# Antibody Fv variants against an Actinoplanes DUF4375 domain-containing protein

Target: MTQALASQAAEVVWSRARADLGNGPGDRHLRALLLVHGIVTNCGPAHAAISCEPAELTVAAEACRYLGLDDLAALLLRLPDATGSDSAERLLDEEYYELVPDDATIRRAFEQRYATTPDDFEEITARRFPRYHTAEK

Starting Fv, with heavy (HC) and light (LC) chains each numbered sequentially: VH: QVQLVQSGAEVKKPGASVKVSCKASGYTFTSEYMQWVRQAPGQGLEWMGEIYPDTGSTEYTENFKDRVTMTRDTSTSTVYMELSSLRSEDTAVYYCARAVELEYGLLGFDVWGQGTLVTVSS VL: DIQMTQSPSSLSASVGDRVTITCGASENIYFFVNWYQQKPGKAPKLLIYGANNLEDGVPSRFSGSGSGTDFTLTISSLQPEDFATYYCQNAYDFPLTFGQGTKVEIK

Co-folded model of the target and the binder:
């Protein structure tokens, strides 16, 4: 019973982060990473190096470390320096794909973090819940 | 084993009041929310409100709040719903239901009383 | 107030058929939806809580899915005892409104 609801709560957090919503520090990390990841998957890592602000890459790298994705963090910080040839771009693509073969890589890292520090994320509760318990208990 | 037993059917005239009882057994009465839901003949379910028996705190649907009062007696494990200024459209089966609070504040109405028919006619 | 809109209002199906009932919420209610079965002359019975969690003692042919605003109750292989009216319920915020119901008839 309790385990099934936790899985549904994690799906809510993931889905809202993909929509650039959620205001806890964990939500902001996940949003920042998913923004850059979306650009990479649609247009490639070299395009992300050009189209992302340097601050966006820095914040996404911090999000990677927050999620335990240290090699991806290092890769994102190297993106601005990795442009300039077709072979460099191809190597960058190969390296990114090796670290993040699919969205499930990021999804699993998120789920592990959410399970251990759920308070870093904006709370998901029935809106009725606090009215009686807070005032009457 | 958990059981909610409601009072018997009532016939009322417009303008009167009715008080329906719901006696709980088989669980700790003060630990779970109690709901009231009504169903007019041939119609769907309408949530009326809830009471938390530990504190007596209530929440009512807006269109009932001026006419409904929910109370409890912890010594008899009984909840009451009183509806005043009755109209013909208040003719319905009135149910009490226990709601168990789960994680994230989800309420599941897992045990229901047998229902009490209230008929309002001139 | 959150409105819960069920579709269809009624349906008729044969034993063994797969039956799908939908429920739409007027605003995001995440997974805070319950489903109930009511047979004529009886109180409602909880089937599904939190969109997709089966209540104890409910047959595994019943399942729930959806999140946000669009929810579905599925009966994988309809049985004669499944003749009933089915209700979804908003469990997110007061008032805890029900859908208008879906009557399932067995041929």

All structures and outcomes here are computed predictions, not measurements.

## LC Y30S + LC F31K

In CDR-L1, LC Tyr30 rests on target Val12, while LC Phe31 covers Leu5, Gln8, Ala9 and Val12 of the target helix. The variant is expected to reduce affinity sharply. No reliable pose emerges, probably because small polar and charged side chains replace the aromatic cover of a largely nonpolar surface.

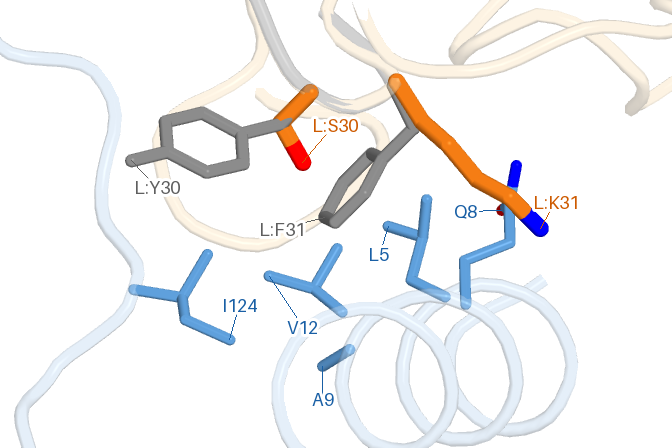
LC Y30S + LC F31K overlaid on the parent's pose near target Leu5, Gln8, Ala9 and Val12, with old side chains gray, new ones orange and target residues blue. Dashes in these pictures mark polar contacts in a single prediction; the text follows the consensus of the predictions, so the two can differ.

## HC E50L + LC F31M

HC Glu50 in CDR-H2 grazes target Arg128 and Tyr132, and LC Phe31 lies on the helix. The modelled interaction gets weaker. HC Leu50 makes no lasting contact, while LC Met31 reaches target Gln8, Ala9 and Ile124 but misses Leu5 and Val12. Reduced helix coverage or the lost charge near Arg128 could be responsible.

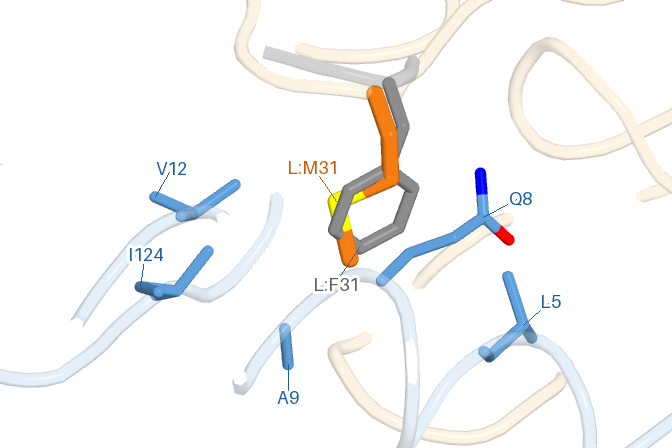
LC F31M beside target Leu5, Gln8, Ala9, Val12 and Ile124.

## HC E59R + HC E103Y

HC Glu59 in CDR-H2 has no stable partner, and HC Glu103 in CDR-H3 leans on target Thr2. This variant scores below the parent. HC Arg59 finds no partner either, and HC Tyr103 still meets Thr2, so contacts explain little. Replacing acids may be unfavorable against such an arginine-rich site.

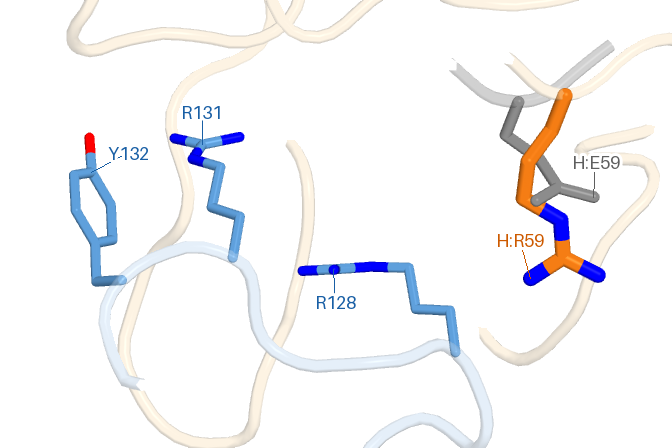
HC E59R with target Arg128, Arg131 and Tyr132.

## HC L107I + LC F31Y

HC Leu107 in CDR-H3 lies against target Arg128, and LC Phe31 against the helix. Together, the mutations are predicted to be damaging. LC Tyr31 keeps the helix contacts, but HC Ile107 meets target Ala126 instead. The pose moves, and HC Leu102 and LC Tyr49 leave target Met1. Altered branching or the added hydroxyl may change how the Fv sits.

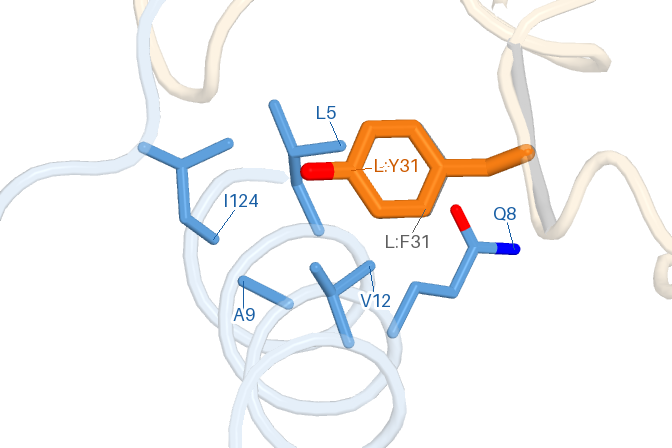
LC F31Y near target Leu5, Gln8, Ala9 and Val12, with the parent overlaid on the new pose.

## HC T58L + LC N52R

HC Thr58 in CDR-H2 makes no consistent contact, while LC Asn52 in CDR-L2 hydrogen-bonds to target Gln8. The pair is expected to enhance affinity and becomes the parent.

In a shifted pose, HC Leu58 forms backbone hydrogen bonds with target Arg131 and Tyr132 and packs against Tyr132, His133 and Thr134. HC Glu59 gains a salt bridge to Arg131. LC Arg52 lies along target Gln8 and forms a salt bridge with Glu11. Both strand pairing and charge matching plausibly contribute.

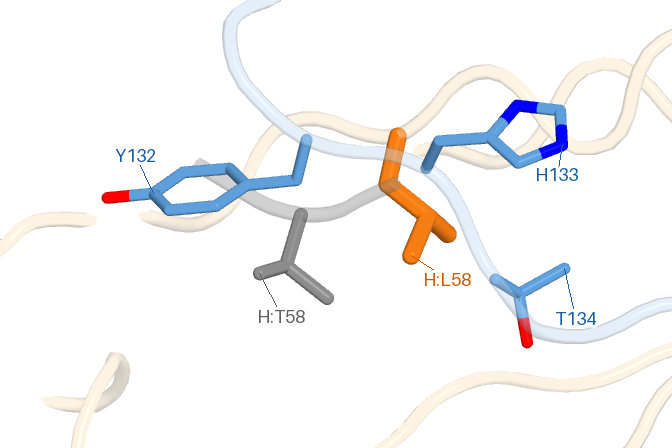
HC T58L beside target Tyr132, His133 and Thr134.

## HC V100I + LC Y92I

HC Val100 in CDR-H3 brushes target Met1. LC Tyr92 in CDR-L3 contacts target Ala126 and Arg127, pairing backbones with the latter. The variant scores above the parent and replaces it.

HC Ile100 has no persistent contact. LC Ile92 leaves Ala126 but keeps both interactions with Arg127, and HC Tyr104 gains a hydrogen bond involving the backbone with target Thr125. A smaller side chain at LC 92 may let the target loop settle, though neither mutation is tested alone.

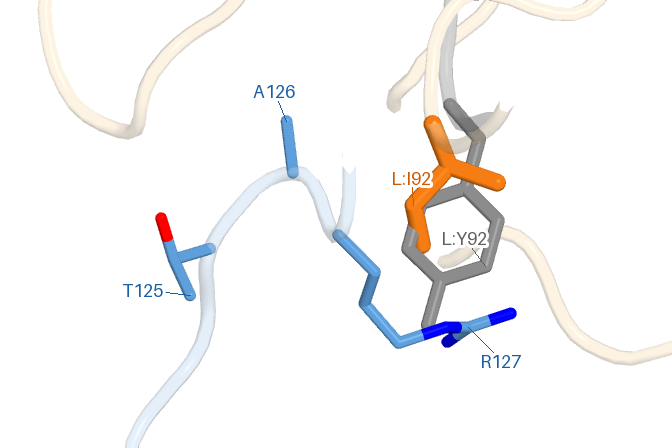
LC Y92I with target Thr125, Ala126 and Arg127.

## LC F32V + LC D93F

LC Phe32 in CDR-L1 covers target Ile124, Thr125 and Ala126, and LC Asp93 in CDR-L3 adjoins target Arg127. Predicted affinity falls steeply, with no dependable pose. Valine is probably too short to span the loop, while phenylalanine removes a negative charge beside an arginine.

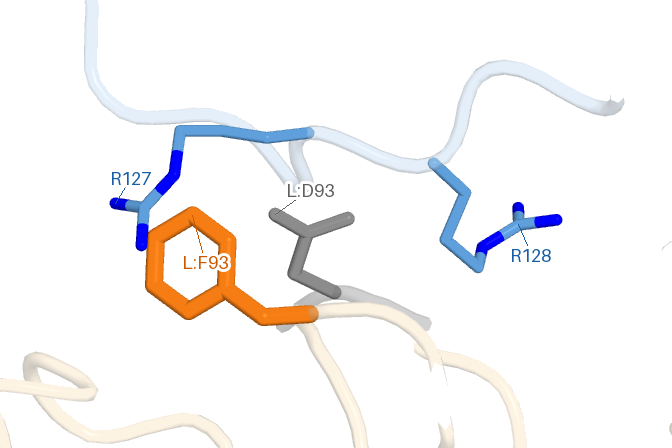
LC D93F near target Arg127 and Arg128, overlaid on the parent's pose.

## HC L106W + LC N28H

HC Leu106 in CDR-H3 nestles against target Leu5, and LC Asn28 in CDR-L1 skims target Arg127. These mutations are predicted to be severely damaging, leaving the pose uncertain. Tryptophan may crowd the helix, although an effect of histidine cannot be excluded.

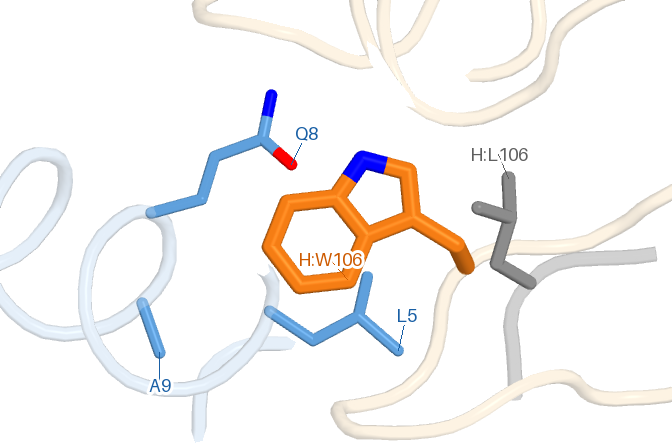
HC L106W beside target Leu5, Gln8 and Ala9.

## HC T55L + LC F32D

HC Thr55 in CDR-H2 lightly touches target His133, while LC Phe32 spans target Ile124 to Ala126. The modelled interaction gets much weaker, and no convincing pose forms. As with valine, losing the ring at LC 32 is a likely cause, here compounded by a charge beside nonpolar groups.

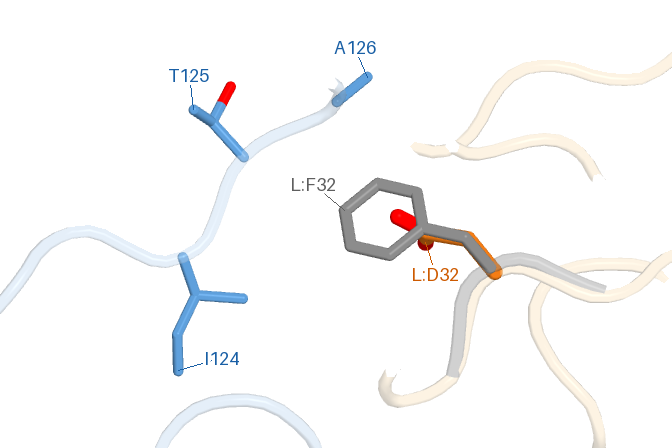
LC F32D near target Ile124, Thr125 and Ala126, overlaid on the parent's pose.

## HC G105F + LC R52D

The backbone of HC Gly105 in CDR-H3 hydrogen-bonds to target Arg128, and LC Arg52 engages target Gln8 and Glu11. The variant scores far below the parent and lacks a trustworthy pose. Phenylalanine may not fit where glycine approaches so closely, and aspartate would repel Glu11.

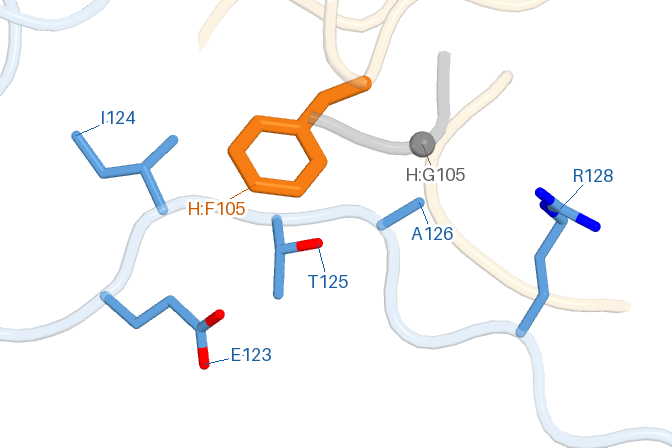
HC G105F overlaid on the parent's pose, with the target stretch from Glu123 to Ala126, and Arg128.

## LC D93I + LC L96P

In CDR-L3, LC Asp93 contacts target Arg127 and LC Leu96 contacts target Arg128. The pair is expected to reduce affinity greatly. Neither new residue holds on to the target, and the pose shifts. LC Ile92 gains target Thr125, but HC Gly56 and HC Leu58 lose their backbone bonds to target Thr134 and Tyr132. Lost charge or a proline-distorted loop may thus disturb even the other chain.

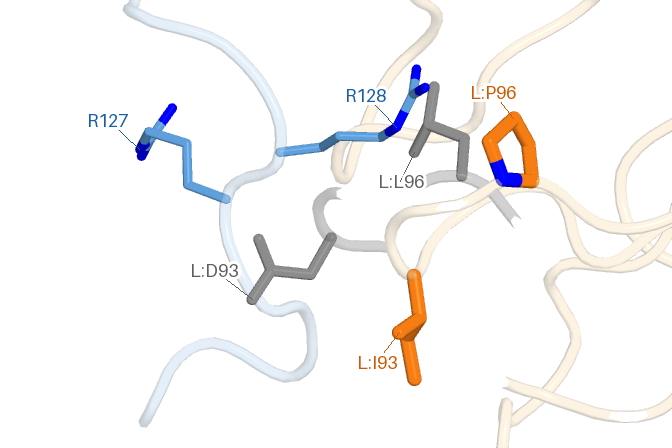
LC D93I + LC L96P with target Arg127 and Arg128.

## HC L58Y + HC G105F

HC Leu58 pairs backbones with target Tyr132 and packs along Tyr132 to Thr134, while HC Gly105 bonds to target Arg128. The outcome is a large predicted loss, without a credible pose. Its recurrence with HC G105F suggests that glycine matters, though tyrosine may also disrupt the strand contact.

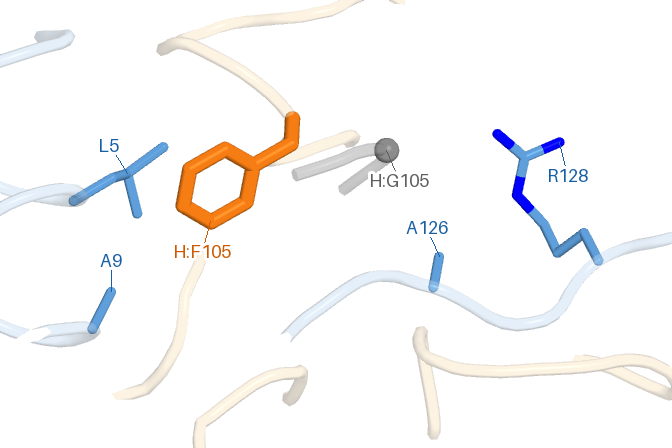
HC G105F near target Leu5, Ala9, Ala126 and Arg128, overlaid on the parent's pose.

## HC G56P + LC F32V

HC Gly56 in CDR-H2 shares a backbone hydrogen bond with target Thr134, and LC Phe32 covers the target loop. The modelled interaction weakens drastically. HC Pro56 only grazes target His133, HC Met70 loses its bond to Thr134, and LC Val32 makes no stable contact. Proline's rigid backbone, lacking an amide hydrogen, probably disrupts the pairing, while valine falls short of the loop.

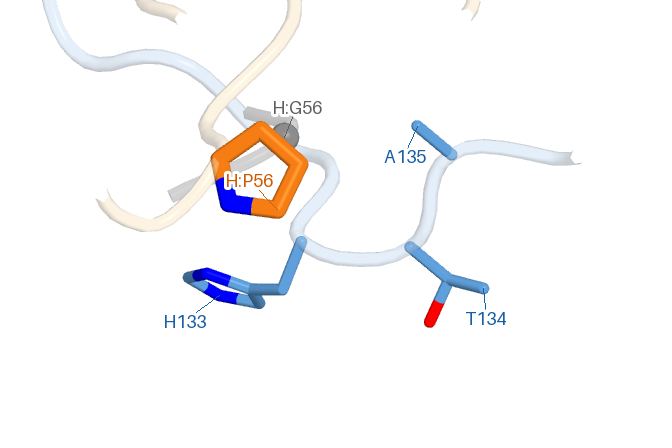
HC G56P beside target His133, Thr134 and Ala135.

## HC S57N + LC F31W

HC Ser57 in CDR-H2 skims target Pro130, Tyr132 and His133. LC Phe31 by now touches target Ile124 as well as the helix. The variant scores below the parent. HC Asn57 packs against Pro130, but LC Trp31 misses target Leu5, and LC Phe32 loses Ile124. The larger ring may fit poorly and displace its neighbor.

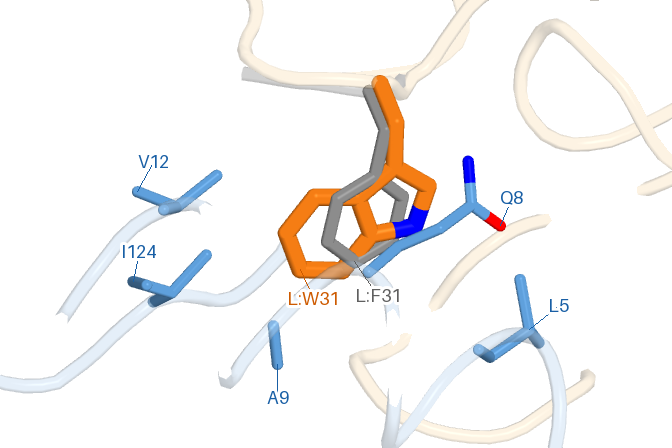
LC F31W with target Leu5, Gln8, Ala9, Val12 and Ile124.

## HC G108I + LC Y49I

HC Gly108 in CDR-H3 has no regular target contact, and framework residue LC Tyr49 only brushes target Met1. The combination is predicted to be advantageous and is kept.

LC Ile49 and LC Asn53 now pack against Met1, HC Leu102 gains target Leu5, and HC Glu103 hydrogen-bonds to target Thr2. The compact isoleucine may accommodate the target's N-terminus better. HC Ile108 still has no steady contact, so any contribution is probably indirect.

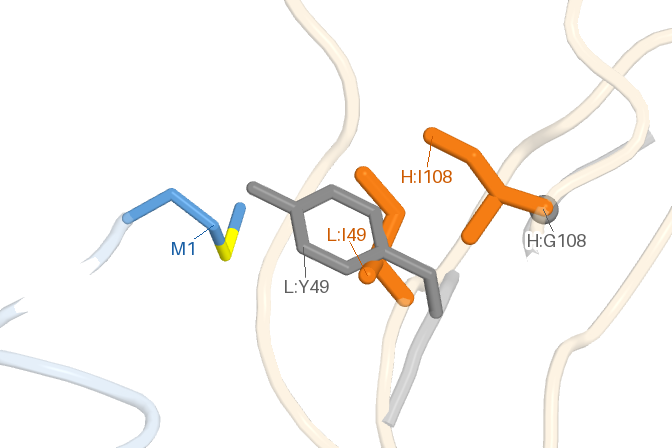
LC Y49I + HC G108I with target Met1.

## The resulting design

The best design carries HC T58L + HC V100I + HC G108I + LC Y49I + LC N52R + LC Y92I. It scores far above the start, with a confidently modelled interface.

Final sequence: VH: QVQLVQSGAEVKKPGASVKVSCKASGYTFTSEYMQWVRQAPGQGLEWMGEIYPDTGSLEYTENFKDRVTMTRDTSTSTVYMELSSLRSEDTAVYYCARAIELEYGLLIFDVWGQGTLVTVSS VL: DIQMTQSPSSLSASVGDRVTITCGASENIYFFVNWYQQKPGKAPKLLIIGARNLEDGVPSRFSGSGSGTDFTLTISSLQPEDFATYYCQNAIDFPLTFGQGTKVEIK

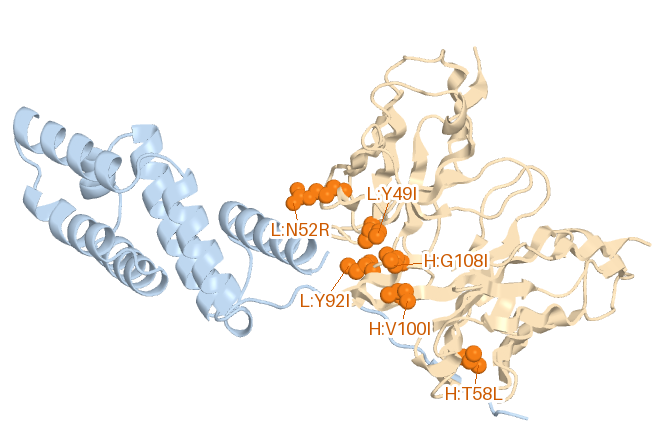
The final complex, with the target pale blue, the Fv pale orange and side chains that differ from the start as orange spheres.

## What this target wants

Because mutations come in pairs, individual preferences remain inferences.

On the target's N-terminal helix, the predictions favor nonpolar cover from LC Tyr30, LC Phe31, HC Tyr104 and HC Leu106. Every variant replacing LC Phe31 scores lower, even with another aromatic. At the edges, they favor a compact hydrophobe at LC 49 for target Met1 and a long positive side chain at LC 52 for target Glu11.

Along the target loop from Ile124 to Arg128, they favor the ring of LC Phe32, aliphatic LC Ile92, LC Leu96 and HC Leu107, and room for the backbone bond of HC Gly105. At the target strand and adjoining Thr134, they favor backbone pairing through HC Gly56 and HC Leu58. Acids suit the target's arginines: LC Glu27 and LC Asp93 at Arg127, HC Glu101 at Arg128, and HC Glu59 and HC Glu62 at Arg131.

The predictions argue against shrinking the CDR-L1 aromatics, adding bulk at HC 105 or HC 106, placing proline at HC 56 or LC 96, removing acids near the arginines, or facing target Glu11 with a negative charge.